# Editing a minibinder against corrinoid adenosyltransferase

The target is a bacterial corrinoid adenosyltransferase.

Target sequence: MALFTRKGDDGSTKLFDSGPGKRASKASPIFECLGMLDELNTLVGWCKAECGDDFAVHGRKMKIILHDVQDHLFTLQAEVAGAPKSIPLSSTEALGLFINRIEAEMPPIKTFLVPGGTELSARLDIARAVARRAERRLVTLHESGERAVSDSSRAYANRLSSLLYALTRLVNHRAGVPETPPHYSE

Starting binder sequence: MSLEEMKREAKEIAARLVAEGRRRGVDPDLLARLGRTLDEFLAKGTQRNPDAFADAYIIFVAAMDRKGYDSAEEVRLLDLAEAILAQ

Structure prediction before any mutation:
Amino acid sequence: MALFTRKGDDGSTKLFDSGPGKRASKASPIFECLGMLDELNTLVGWCKAECGDDFAVHGRKMKIILHDVQDHLFTLQAEVAGAPKSIPLSSTEALGLFINRIEAEMPPIKTFLVPGGTELSARLDIARAVARRAERRLVTLHESGERAVSDSSRAYANRLSSLLYALTRLVNHRAGVPETPPHYSE
Amino acid sequence: MSLEEMKREAKEIAARLVAEGRRRGVDPDLLARLGRTLDEFLAKGTQRNPDAFADAYIIFVAAMDRKGYDSAEEVRLLDLAEAILAQ
Repeated sequence: MALFTRKGDDGSTKLFDSGPGKRASKASPIFECLGMLDELNTLVGWCKAECGDDFAVHGRKMKIILHDVQDHLFTLQAEVAGAPKSIPLSSTEALGLFINRIEAEMPPIKTFLVPGGTELSARLDIARAVARRAERRLVTLHESGERAVSDSSRAYANRLSSLLYALTRLVNHRAGVPETPPHYSE
Repeated sequence: MSLEEMKREAKEIAARLVAEGRRRGVDPDLLARLGRTLDEFLAKGTQRNPDAFADAYIIFVAAMDRKGYDSAEEVRLLDLAEAILAQ
């Protein structure tokens, strides 16, 4: 019994591909990338649930910023899964501009900083670390040839960790939490 | 391309983007803000305010994306603004 819209008497998609030799390894670049993007989307949602309703960044509520990130992560997941979707170039360029605007509120960073500060900033910094891993999986997938990922989508993934880091810093800055450089033993 | 040609093209692009935003039901206050901050950005002297335009542009692109709009014109407007700022 097939559950299925009957589109394409000409080539309609069945609910499932029933070919037994089509089973993909869980370690395949597509499934690795989808798993990382799903984890990242969940962590961004956790950050969104933690932020206050009135926290605003250059006239944008933090909850809205993070929700828009989740929408773009769904677009990336669809693209990786083979749908004809990609992050709009304008969204990727606007993200870069927005990161610059956030960074302009704070002194330049001259050294590495120890993560943490508030509950929200710690969660954002976890999401940043996962975003870096997700980007590496996305690049690996693209370079493998198994799935092409658009230039704009790869650029978005690259900039997303920078956004999450900038937001981590901003949350600490507005809470009055001093940024602490690492203590190197020697 | 001359500075005055870049400014003219930026205004023309912004007008088309605002018209499209209006058709898609983007908040009229956002549309007005994009136009006003662009005029301020293109002004001479101490009235020039690139930061206000940058903030309006970011919010505008997000609002257009939520309405399903994706166009090279948004990117061109940003490229023109950066080229004008470099003058």

Every structure and every effect on binding described here comes from computational prediction, not from measurement.

## Step 1: I58->F and E74->V

With I58->F and E74->V together, affinity for the target will probably fall sharply. In the starting design, our first baseline, I58 on helix 3 nestles against the target's R60, L97 and F98, while E74 on helix 4 hydrogen-bonds to the target's S90. The variant cannot be placed reliably on the target. A rigid ring may fit poorly, and valine cannot form that hydrogen bond, but we cannot separate the effects. Neither edit is kept.

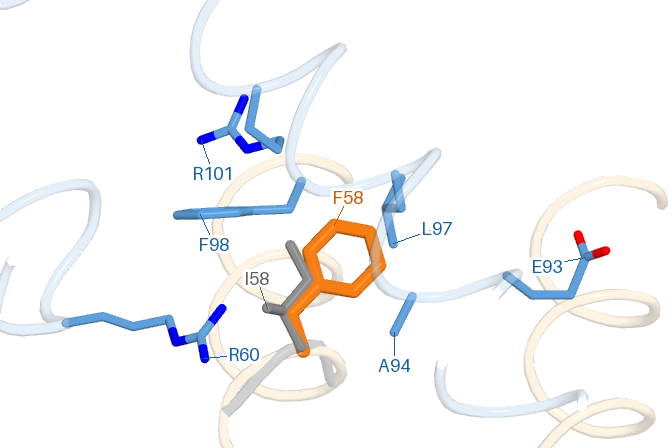
I58->F overlaid on the earlier pose, with the old side chain in gray, the new one in orange, and target residues including R60, L97 and F98 in blue. Each close-up shows one of several predicted models, with close polar atoms joined by dashes; a bond that most other predictions lack is treated as absent in the text.

## Step 2: D55->T

If we introduce D55->T, we expect much looser binding. D55, on helix 3, touches the target's H58 and forms a salt bridge with its R101. No dependable arrangement emerges for the variant, plausibly because neutral threonine cannot balance the arginine's charge. We keep D55.

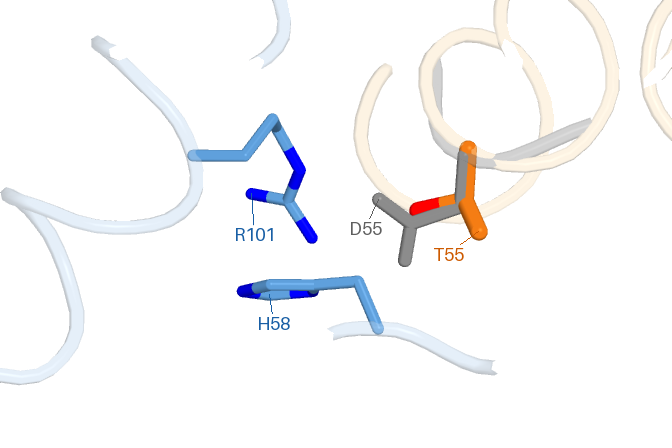
D55->T overlaid on the earlier pose, beside target H58 and R101.

## Step 3: V75->L

When it comes to V75->L, predicted binding gets worse. V75, on helix 4, rests against the target's L89 and S90. Leucine retains these contacts and also reaches the target's E93. Its longer side chain may be awkward in a space suited to valine, so extra contact need not mean a better fit. We keep V75.

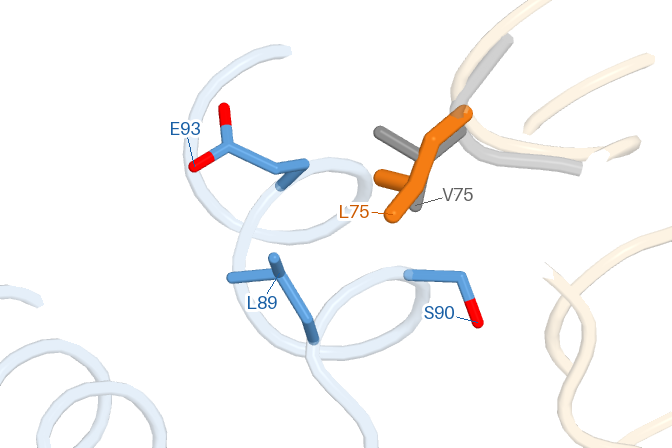
V75->L beside target L89, S90 and E93.

## Step 4: D79->K

In the modelled complex, the D79->K variant binds more favorably than the baseline. D79, on helix 4, has no consistent partner on the target, whereas lysine forms a salt bridge with the target's E93. The likely benefit is a positive charge on a side chain long enough to reach that glutamate. K79 joins the baseline.

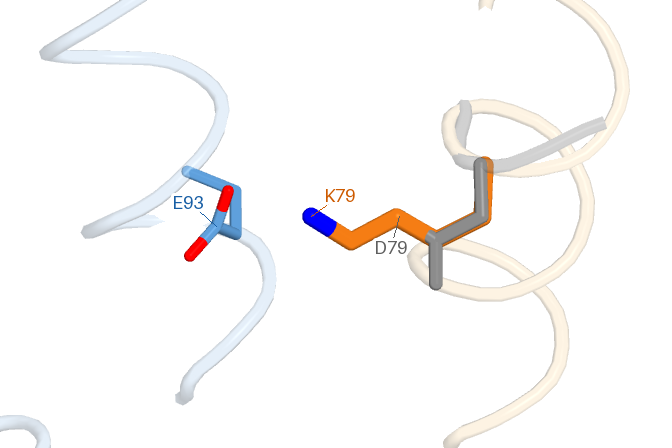
D79->K beside target E93.

## Step 5: D51->N

Provided D51->N is present, the binder's hold is predicted to loosen greatly. D51, on helix 3, lies against the target's R101 and forms a salt bridge with it. Asparagine still touches the arginine but loses the bridge. Since the two side chains are nearly the same size, charge is the likely difference. We keep D51.

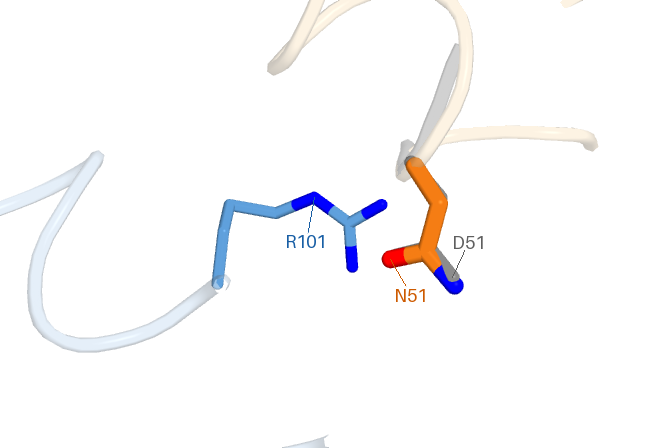
D51->N beside target R101.

## Step 6: I59->E

For the I59->E variant, the interface is predicted to bind better. I59, on helix 3, contacts G59 and R60 in a target loop. Glutamate retains the R60 contact, while the binder's D55 and Y57 pick up contacts with the target's H58 and L97, respectively. An acidic group probably suits the arginine's surroundings better than a hydrophobic one, although no salt bridge appears. E59 joins the baseline.

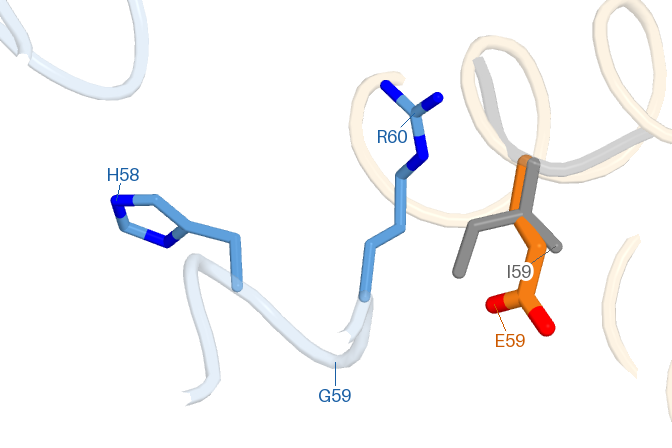
I59->E beside target H58, G59 and R60.

## Step 7: E59->Q and R66->V

With E59->Q and R66->V, affinity will probably drop steeply. In the baseline, E59 touches the target's R60. R66, further along helix 3, forms a salt bridge with the target's D68, though it also lies near the positive R60. The variant has no trustworthy placement. Both edits remove a charge, and either loss could be responsible, so neither is carried forward.

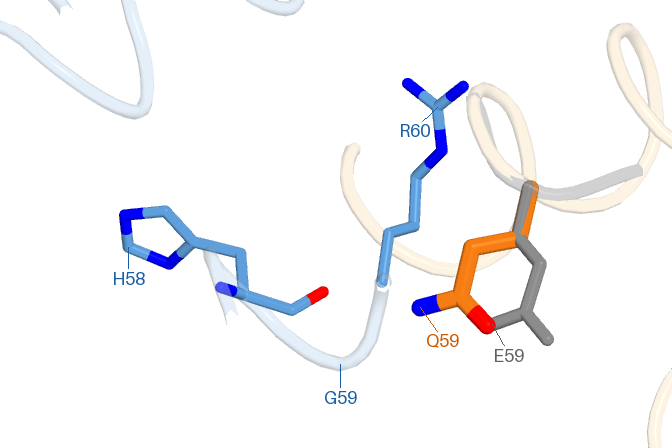
E59->Q overlaid on the earlier pose, beside target H58, G59 and R60.

## Step 8: E74->N

If we introduce E74->N, we expect roughly steady binding. The shorter asparagine still touches the target's S90 but gives up glutamate's hydrogen bond to it. That bond therefore seems to contribute little, perhaps because water can satisfy the same groups. With no clear gain, E74 stays.

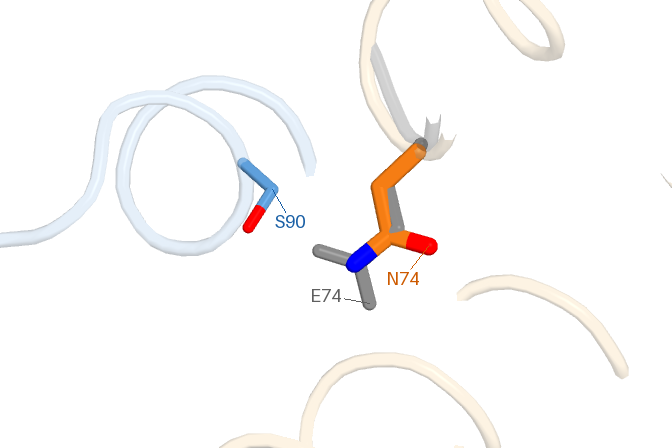
E74->N beside target S90.

## Step 9: D51->N and A62->L

When it comes to D51->N paired with A62->L, computed binding gets worse. N51 offers the target's R101 a hydrogen bond in place of the salt bridge. On helix 3, A62 only grazes the target's R60 and D68, and leucine extends this faint contact to its H72 and S91. The binder's D65 also gains a hydrogen bond to S91.

These additions apparently fail to replace the lost charge. The setback is smaller than in step 5, but the baseline has changed too, so we cannot credit leucine. Both edits are dropped.

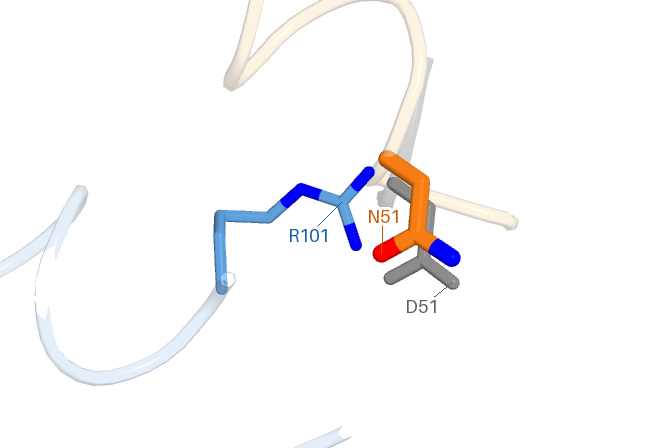
D51->N beside target R101.

## Step 10: Y57->F and V61->S

The variant with Y57->F and V61->S is modelled to bind far less favorably than the baseline. On helix 3, Y57 leans on the target's L97, and V61 on its S90 and A94. The variant's position on the target is uncertain. Phenylalanine removes a hydroxyl, while serine replaces a nonpolar branch with a smaller, polar group. Lost hydrophobic packing is a plausible cause, but neither edit is tested alone. The baseline stands.

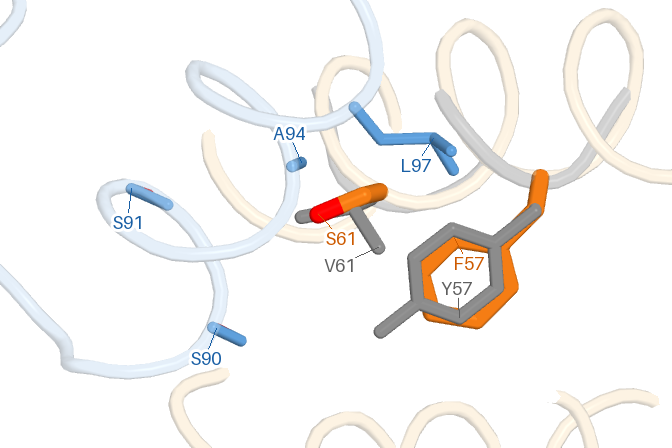
V61->S and Y57->F overlaid on the earlier pose, beside target S90, S91, A94 and L97.

## Step 11: D70->N and V75->Y

Provided D70->N and V75->Y are present, the predicted hold loosens greatly. In the loop between helices 3 and 4, N70 preserves aspartate's contact with the target's P88 and adds a hydrogen bond to its S90. Y75 keeps valine's contacts and, like leucine earlier, reaches the target's E93.

Elsewhere, binder A54 parts from target R101, binder D65 trades its hydrogen bond with target H72 for one with S91, and binder E82 approaches the similarly negative E93. This suggests a shifted interface, possibly to accommodate the ring. We keep neither edit.

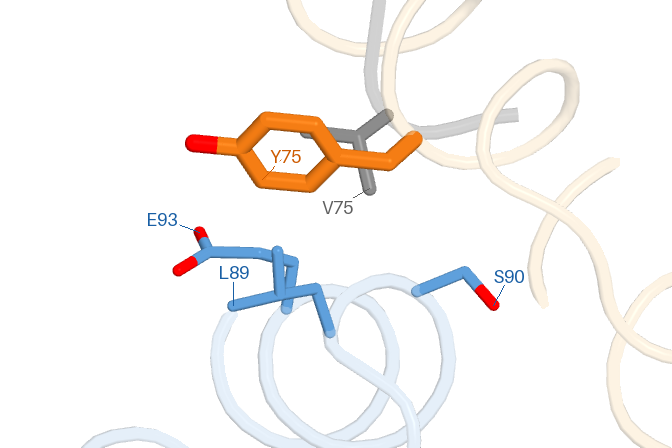
V75->Y beside target L89, S90 and E93.

## Step 12: F53->W and D70->S

For the variant with F53->W and D70->S, the interface is computed to bind better. Position 53, on helix 3, makes no lasting target contact with either ring, and S70 touches the target's P88 just as D70 does. The contacts do not explain the gain or tell us which edit supplies it. Both join the baseline.

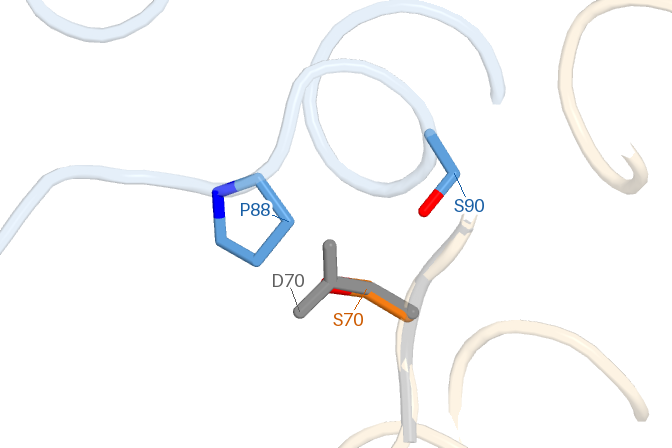
D70->S beside target P88 and S90.

## Step 13: D55->P

With D55->P, affinity will probably decrease a great deal. D55 still contacts the target's H58 and pairs with its R101, whereas the variant yields no reliable bound structure. Proline removes the charge, as threonine does, and it may also distort helix 3 because it lacks a backbone amide hydrogen. D55 stays.

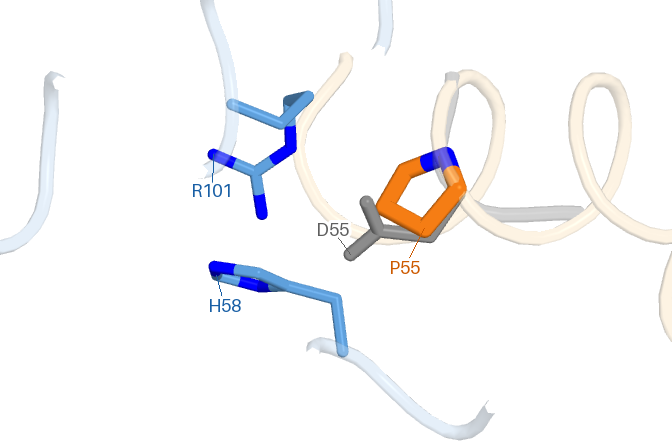
D55->P overlaid on the earlier pose, beside target H58 and R101.

## Step 14: D51->E

If we introduce D51->E, predicted binding stays about level. Glutamate remains against the target's R101, although the salt bridge disappears. Compare asparagine, which also loses the bridge and fares much worse: a nearby negative charge may matter more than the exact pairing geometry. The baseline retains D51.

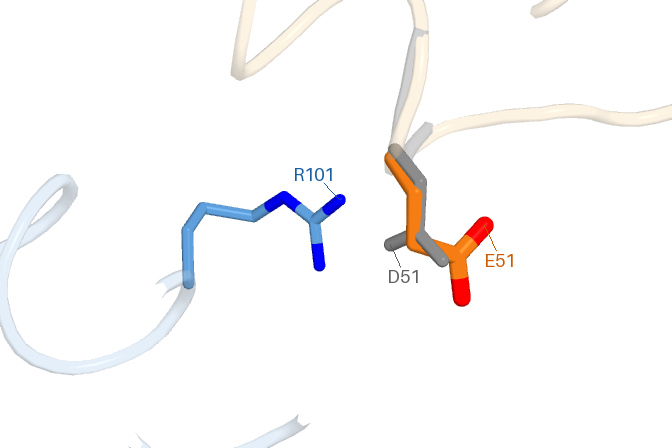
D51->E beside target R101.

## Step 15: D51->Q

When it comes to D51->Q, modelled binding gets worse. Glutamine, like glutamate, touches the target's R101 without a salt bridge. The two have similar shapes, but only the charged one matches the baseline, which strengthens the case for an acid here. Again we keep D51.

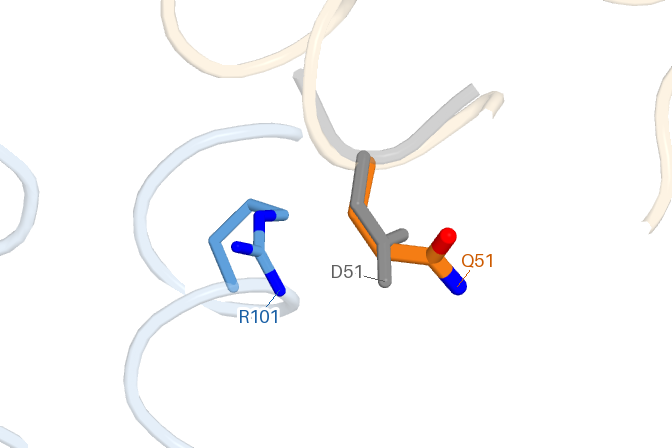
D51->Q beside target R101.

## Step 16: R66->K

In the computed complex, the R66->K variant binds about as favorably as the baseline. Lysine preserves the salt bridge to the target's D68, adds one to its D71, and no longer sits close to its positive R60. Meanwhile, the binder's E59 loses contact with R60. Gains and losses may cancel, or either basic residue may simply suffice. R66 stays.

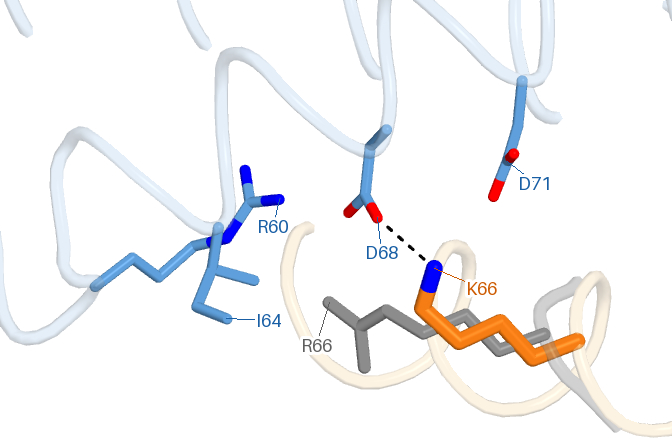
R66->K beside target R60, I64, D68 and D71.

## Step 17: E59->D and V75->F

Provided E59->D and V75->F are present, the binder's hold is expected to weaken severely. D59 gains a salt bridge with the target's R60, while F75 keeps the target's L89 but exchanges its S90 for E93. The binder's A54, D55 and Y57 lose their respective contacts with target R101, H58 and L97, and binder E82 again nears the negative E93.

The resemblance to step 11 casts suspicion on a ring at position 75, although the paired edits prevent a firm assignment. Both are dropped.

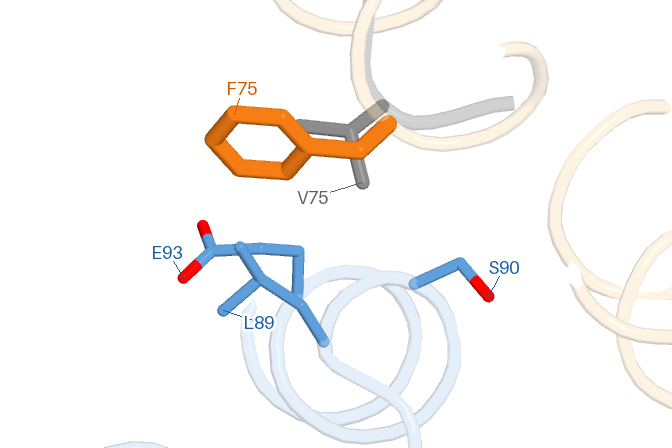
V75->F beside target L89, S90 and E93.

## Step 18: D51->P and D65->P

For the variant with D51->P and D65->P, the interface is predicted to bind far worse. P51 loses the salt bridge and only brushes the target's R101, and P65 gives up the hydrogen bond to its H72. The binder's I58 and R66 both part from target R60, and R66 loses its bridge to target D68. New contacts from binder R66 and S71 to target S90 do not make up the difference. The prolines probably disturb helix 3 as well as removing its acids. Neither is kept.

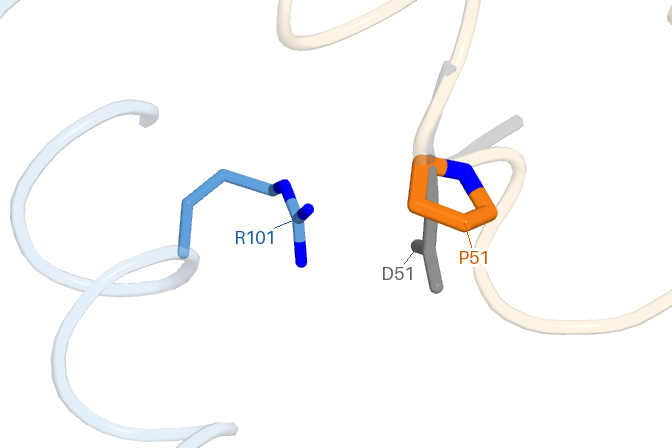
D51->P beside target R101.

## The final design

The best design is the baseline from step 12, which carries D79->K, I59->E, F53->W and D70->S. It is predicted to bind far better than the start, and its interface is modelled with confidence.

Final binder sequence: MSLEEMKREAKEIAARLVAEGRRRGVDPDLLARLGRTLDEFLAKGTQRNPDAWADAYIEFVAAMDRKGYSSAEEVRLLKLAEAILAQ

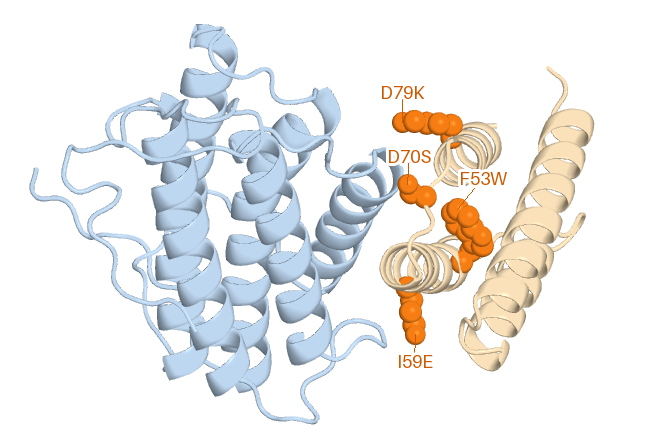
The whole final complex, with the target in pale blue, the binder in pale orange, and side chains that differ from the start as orange spheres.

## What this target wants from a binder

The predictions favor complementary charges along binder helices 3 and 4. Facing the target's R101, they favor aspartate or glutamate at position 51 and aspartate at 55. They also favor glutamate at 59 near target R60, arginine or lysine at 66 opposite target D68, and lysine at 79 opposite target E93.

Among these charges, the binder's Y57, I58 and V61 cover the target helix bearing A94, L97 and F98, and its D65 hydrogen-bonds to target H72. The predictions support keeping them, though that evidence comes only from paired edits. Compact valine does best among the residues tried at binder position 75, against target L89 and S90. Position 74 tolerates asparagine, and the binder's W53 and S70 are favored as a pair for reasons that remain unclear.

The changes to avoid, by these predictions, are neutralizing the acids that face R101, adding bulk at position 75, and placing proline at the contact positions of helix 3.